A binder for this DUF2093 domain-containing protein from Alphaproteobacteria had to cover a chemically mixed site, where aromatic rings lay among charged and small polar groups on loops, a short strand and a helical face. Burying nonpolar surface is generally favorable, but each polar group that loses its water needs a new partner, and every side chain has to fit the space available.

The target sequence was: MMLDTLGRPARLRYLSGSYHVLAPGEFVTCAVTGKRIALPALRYWSHELQEPYADAAAATARYQEMKEKGRL

The starting design, an 84-residue minibinder, was: HSHYNENEEIKSVVAGPADGNGENPTSYTVLVIFSDGDKFEILEFIVDSVDELEKRLNKIAEKRNPKYKKRFKKFVKKVRKEQQ

Predicted structure:
């Protein structure tokens, strides 16, 4: 076993301005960039897609992708 | 500003926690994404309550286009409901 100094991933259910913790953890992974996001730093997500984003640029990029695919 | 850009639309409104407490936020980082064809504009700001969220979104709609008031009202209602 390796010491896990990075903590464990959380599993969240995202709402419009809050989330519920389904399984406790210290981070989630940005759906666009793959970067780990510590929960205290988590600011952006999609309620519709149930996925988190590392920053505003990532959120915008995902939204643009969904518009191009007709999934608005 | 008596003429609104009617081709502009809101693509996303997000209000995540600003204080690191996503289960019971007391402050929100707000992101509003507008589009006009292939151009995107982002407004980002922090509010310290859902009442301030509502006031700021209403002010944004007044400046950019009153058509956004309905979308923002629905969004604020959802956020308030989550505080229950």
């Amino acid at each position: 076993m390796m010491l896990d100094t990075l903590g464990r991933p959380a599993r969240l259910r995202y709402l419009s301005g809050s989330y519920h913790v389904l399984a406790p953890g210290e981070f989630v992974t940005c759906a666009v960039t793959g970067k780990r996001i510590a929960l205290p730093a988590l600011r952006y997500w999609s309620h519709e897609l149930q996925e988190p984003y590392a920053d505003a640029a990532a959120a915008t990029a995902r939204y643009q992708e969904m518009k191009e695919k007709g999934r608005l | 500003h008596s003429h609104y850009n009617e081709n502009e639309e809101i693509k996303s409104v997000v209000a995540g926690p600003a204080d690191g407490n996503g289960e019971n936020p007391t402050s929100y980082t707000v992101l509003v994404i507008f589009s006009d064809g292939d151009k995107f504009e982002i407004l980002e700001f922090i509010v310290d309550s859902v009442d301030e969220l509502e006031k700021r979104l209403n002010k944004i709609a007044e400046k950019r286009n009153p058509k956004y008031k309905k979308r923002f009202k629905k969004f604020v209602k959802k956020v308030r409901k989550e505080q229950q």

All structures here were computer models, and the effects on binding were predicted from them rather than measured. The binder faced the target with three strands, a loop and its second helix. Each mutant was made from, and compared with, the best design up to that point, called the working design.

The first mutation, G22I, replaced a loop glycine whose backbone formed a hydrogen bond with the backbone of target Y19. Predicted binding by this mutant trailed far behind that of the starting design, which was kept. The mutant could not be placed reliably on the target, so it offered no contacts to interpret. Glycine can adopt backbone angles that a β-branched residue resists, and the loop may have needed that freedom.

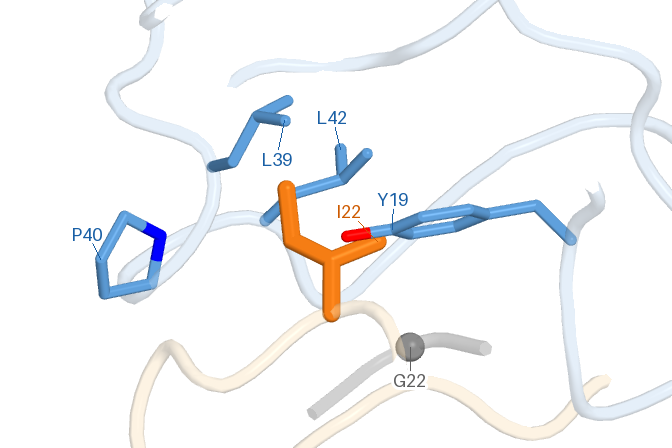
G22I is laid onto the earlier design's pose near target Y19, P40 and L42, with the old residue gray, the new one orange and the target's residues blue. Here and below, any dashes link polar atoms that lie close in one sampled model; the description keeps to bonds found in a majority of the models.

In the binder's first strand, V14 only grazed target R43 and W45. The change here was V14W, and the predicted effect was a much looser hold. No dependable bound arrangement emerged, and valine stayed. Tryptophan offers plenty of nonpolar surface, but its rigid double ring may have been too bulky for this spot.

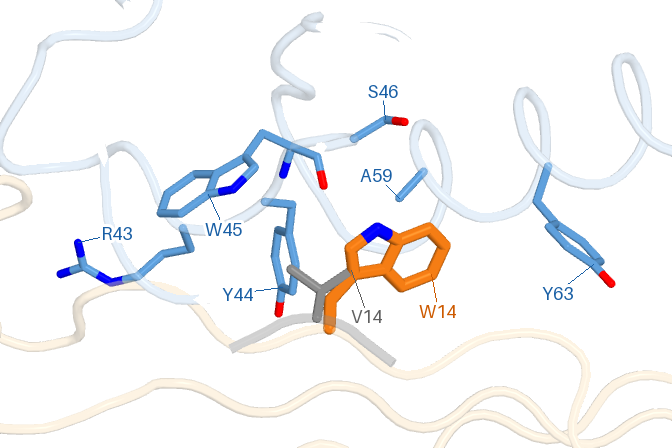
V14W is shown with target R43, Y44, W45, A59 and Y63.

V14M put methionine in place of the same lightly engaged valine. Once this mutation was made, the binder was expected to grip the target far more tightly, and the mutant became the working design. M14 lay against target Y44, Y53, A59 and Y63, although binder K11 lost its packing against that last tyrosine. Methionine is long, unbranched and flexible, with a polarizable sulfur that suits aromatic neighbors, so it probably reached into a recess that valine had left unfilled.

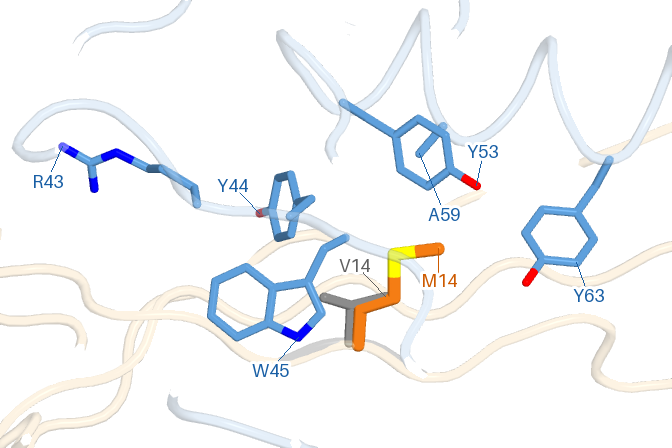
V14M is shown among target Y44, W45, Y53, A59 and Y63.

On the third strand, F40N replaced a ring that rested on T60, Y63, Q64 and K67 of the target's helical face. Following this mutation, the binder was predicted to bind much less tightly, so phenylalanine was retained. N40 made a hydrogen bond to target Q64, but binder S12 and M14 lost their packing on target Y63, and the backbone hydrogen bond between binder G16 and target R43 disappeared. The new polar contact apparently could not replace broad nonpolar cover, which may also have steadied the neighboring strands against the target.

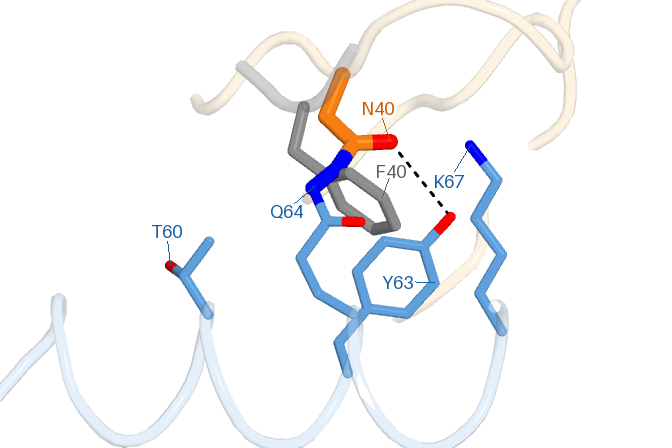
F40N is shown beside target T60, Y63, Q64 and K67.

M14L exchanged the methionine touching target Y44, Y53, A59 and Y63 for a branched residue of similar size. With leucine in place, computed binding fell sharply, and the mutation was dropped. Of those partners L14 kept only Y63, and binder E44 no longer packed against target Y44. Since both side chains are hydrophobic, the difference most likely lay in shape and reach.

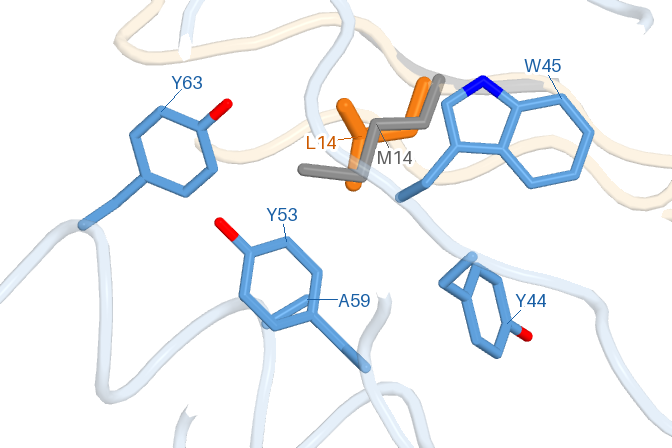
M14L is shown with target Y44, Y53, A59 and Y63.

T29S removed a methyl group from a second-strand threonine that leaned on target Y44. When the binder took on this mutation, its predicted engagement was enhanced, and serine joined M14 in the working design. S29 contacted both target R43 and Y44 and formed a hydrogen bond with the tyrosine. Without the methyl group, the hydroxyl may have been freer to turn toward its partner.

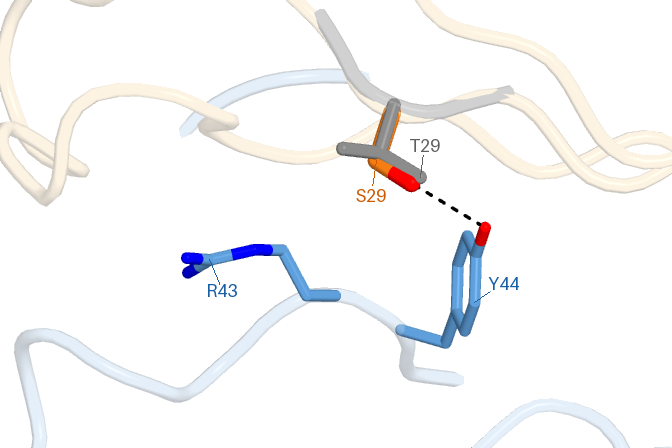
T29S is shown next to target R43 and Y44.

K11L altered a first-strand lysine that by now made only glancing contact with target Y63 and L72. Modelled binding by this mutant surpassed that of the working design, and the mutation was carried forward. L11 nestled against target Y63, K67 and L72, while binder E9 gained a salt bridge to target K67 and binder M14 picked up target W45. Leucine probably supplied better nonpolar packing, and removing a positive charge may have made it easier for the target's lysine to approach.

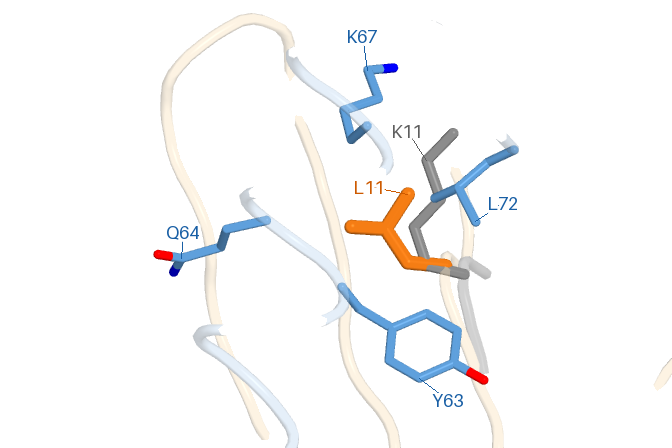
K11L is shown with target Y63, Q64, K67 and L72.

Binder I42, on the third strand, rested against target T60. The change was I42N, and the computed hold was neither clearly tighter nor looser, so isoleucine stayed. N42 formed a hydrogen bond to the same threonine, and binder I33 gained contact with target A59. Threonine carries both a methyl and a hydroxyl, which may explain why a nonpolar and a polar neighbor served about equally well.

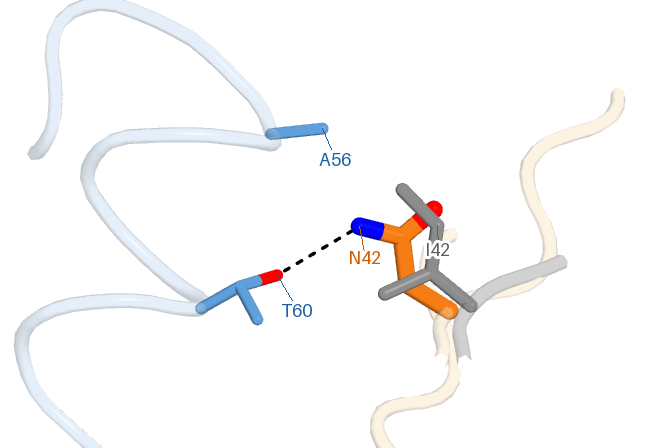
I42N is shown beside target A56 and T60.

L31E introduced a carboxylate on the second strand, where leucine had packed against target Y44 and A56. Once it was made, the binder was expected to grip far more loosely, and the working design stood. The mutant had no trustworthy position on the target. A plausible reason was the cost of stripping water from a charged group in a largely nonpolar patch.

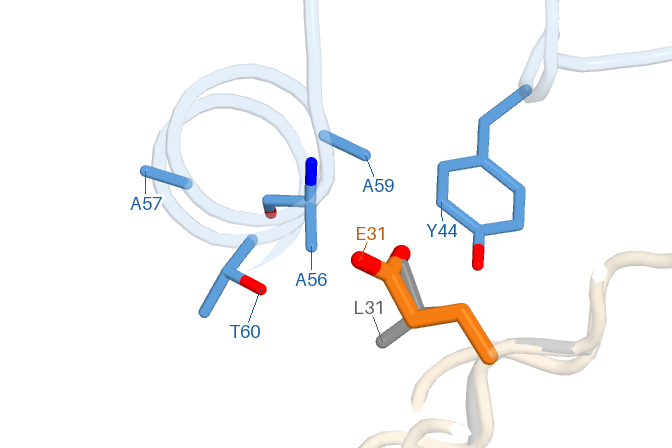
L31E is laid onto the earlier design's pose near target Y44, A56, A59 and T60.

V30I enlarged the adjacent binder residue, whose backbone formed a hydrogen bond to target Y44. Following this mutation, the binder was predicted to bind about as tightly as before, and valine was kept. I30 preserved the bond, while binder S29 lost its packing against target R43. A contact made through the main chain probably depended little on so modest a change of side chain.

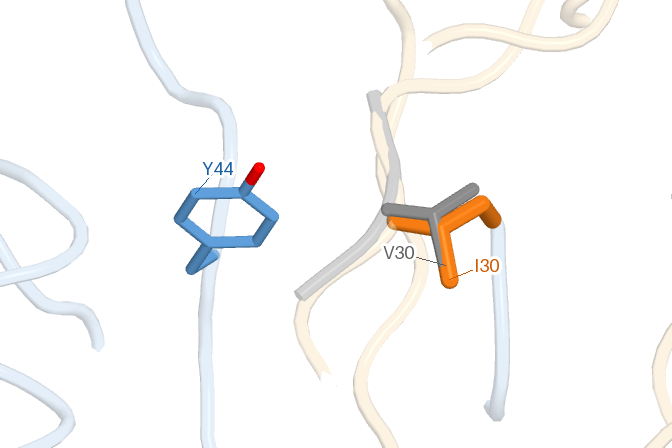
V30I is shown with target Y44.

P17R replaced a first-strand proline that lay against target W45 and made a backbone hydrogen bond to target R43. With arginine in place, predicted binding fell, so proline remained. R17 kept that bond, and it also touched target P40 and hydrogen-bonded to its backbone, but it brought a positive charge close to target R43. Neither R17 nor binder M14 now packed against target W45, and binder S29 lost its packing on the target's arginine. Repulsion and lost packing seemingly outweighed the gains, which included new contacts by binder E23, S35 and V79.

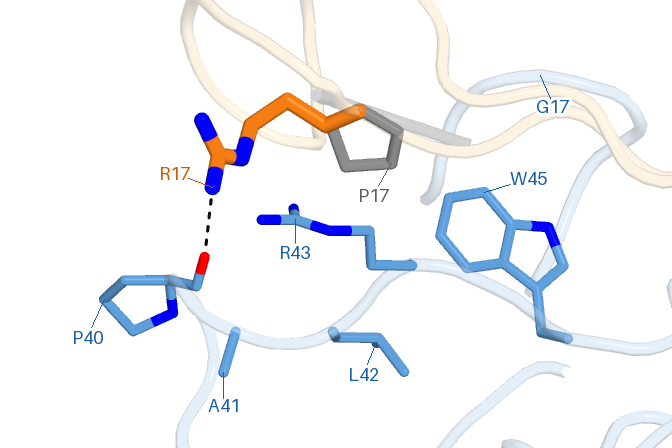
P17R is shown near target P40, R43 and W45.

S12A took the hydroxyl off a first-strand serine that touched target Y63. When the binder took on alanine, its modelled engagement was essentially preserved, and the mutation was not adopted. A12 still met the tyrosine, although binder M14 lost its packing on target W45. The hydroxyl therefore seemed to contribute little.

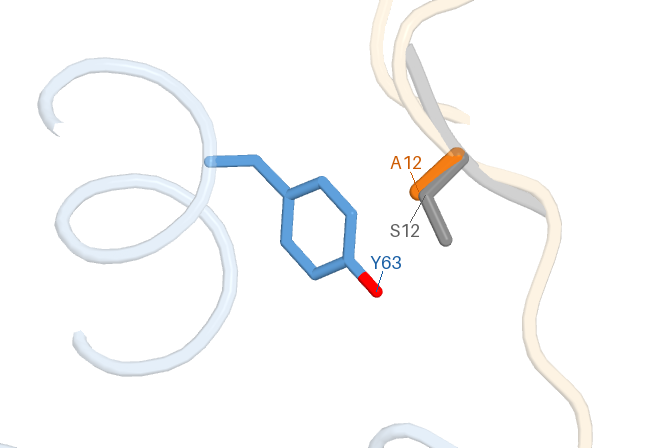
S12A is shown beside target Y63.

F40I put an aliphatic side chain in place of the phenylalanine, which at this stage lay on target Q64 and K67. Predicted binding by this mutant resembled that of the working design, which was left unchanged. I40 kept the contact with target Q64, and binder S35 came to rest against target K67. Read alongside F40N, this suggested that the position needed nonpolar bulk more than an aromatic ring.

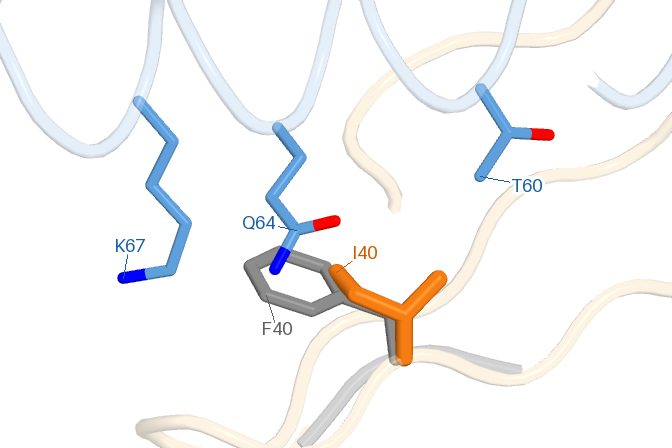
F40I is shown with target T60, Q64 and K67.

Binder M14 now touched target Y44, W45, Y53, A59 and Y63. The change was M14W, and the computed hold was much looser, so methionine stayed. W14 packed against target A59 and Y63 and hydrogen-bonded to the backbone of target W45, but gave up the other packing. Binder G16 lost its hydrogen bond to target R43, and target Y44 lost both its bond to binder V30 and its packing with binder E44. The large ring may have wedged the surfaces apart, in keeping with V14W.

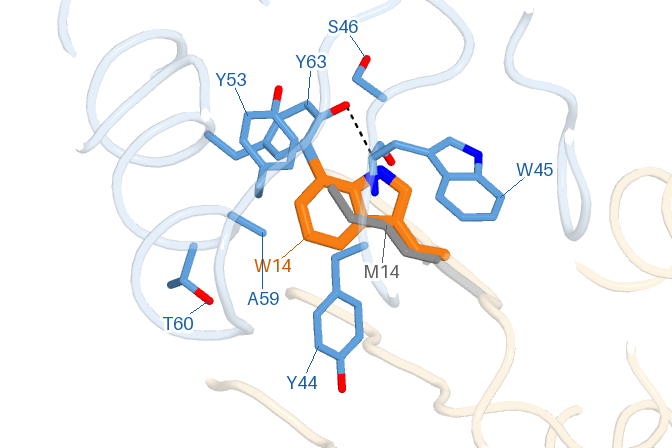
M14W is shown among target Y44, W45, Y53, A59 and Y63.

M14S swapped the same methionine, with its mostly aromatic partners, for a short polar residue. Once this mutation was made, the predicted grip was far looser, and it was set aside. S14 merely brushed target Y44 and W45, and binder V30 lost its backbone hydrogen bond, though binder S35 gained contact with target K67. Serine presumably left the recess largely empty.

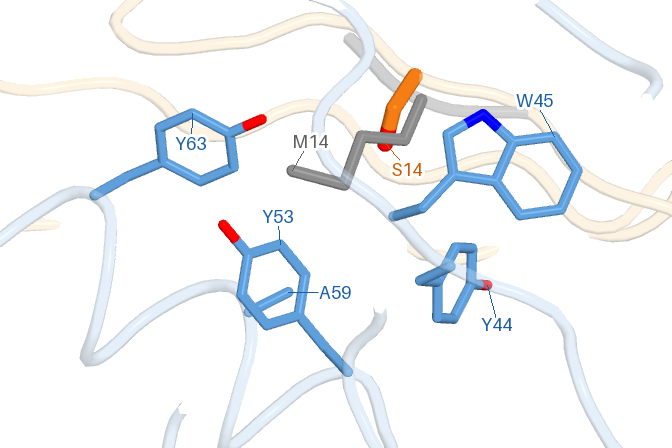
M14S is shown with target Y44, W45, Y53, A59 and Y63.

E44L replaced a third-strand glutamate that both touched and hydrogen-bonded to target Y44. Following this mutation, the binder was expected to bind about as tightly as the working design, and glutamate was retained. L44 lay against target A56 instead, and the bond from binder V30 to target Y44 was lost. New nonpolar packing may have roughly offset the missing hydrogen bonds.

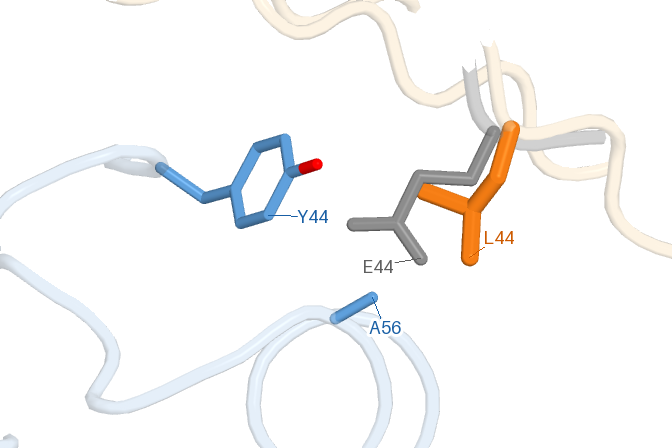
E44L is shown near target Y44 and A56.

The best design overall carried K11L/V14M/T29S. Its interface was modelled with confidence, and it was predicted to bind far better than the starting design.

Its sequence was: HSHYNENEEILSVMAGPADGNGENPTSYSVLVIFSDGDKFEILEFIVDSVDELEKRLNKIAEKRNPKYKKRFKKFVKKVRKEQQ

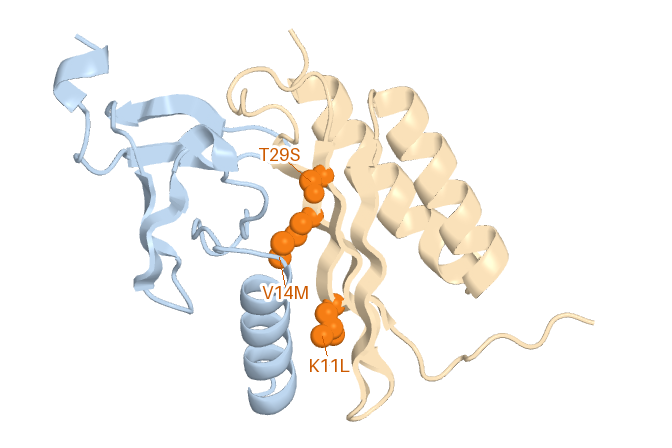
The whole final complex is shown with the target pale blue, the binder pale orange and the side chains of K11L/V14M/T29S as orange spheres.

Above all, the predictions favored a long, flexible, nonpolar side chain at binder position 14, among target Y44, W45, Y53, A59 and Y63. Methionine far outdid the shorter, branched and bulkier alternatives tried. Around it they favored leucine at 11 against target Y63, K67 and L72, leucine at 31 against target Y44 and A56, and phenylalanine or isoleucine at 40 on the helical face. Toward the target's loops and strand, they preferred serine at 29 to bond with target Y44, proline at 17 against target W45, and glycine at 22 to pair with the backbone of target Y19. Binder positions 12, 30, 42 and 44 each tolerated the one substitution tested. The changes to avoid, by these predictions, were a charge or a small polar group in the main nonpolar contacts, a bulky replacement for the loop glycine, and a positive charge beside target R43.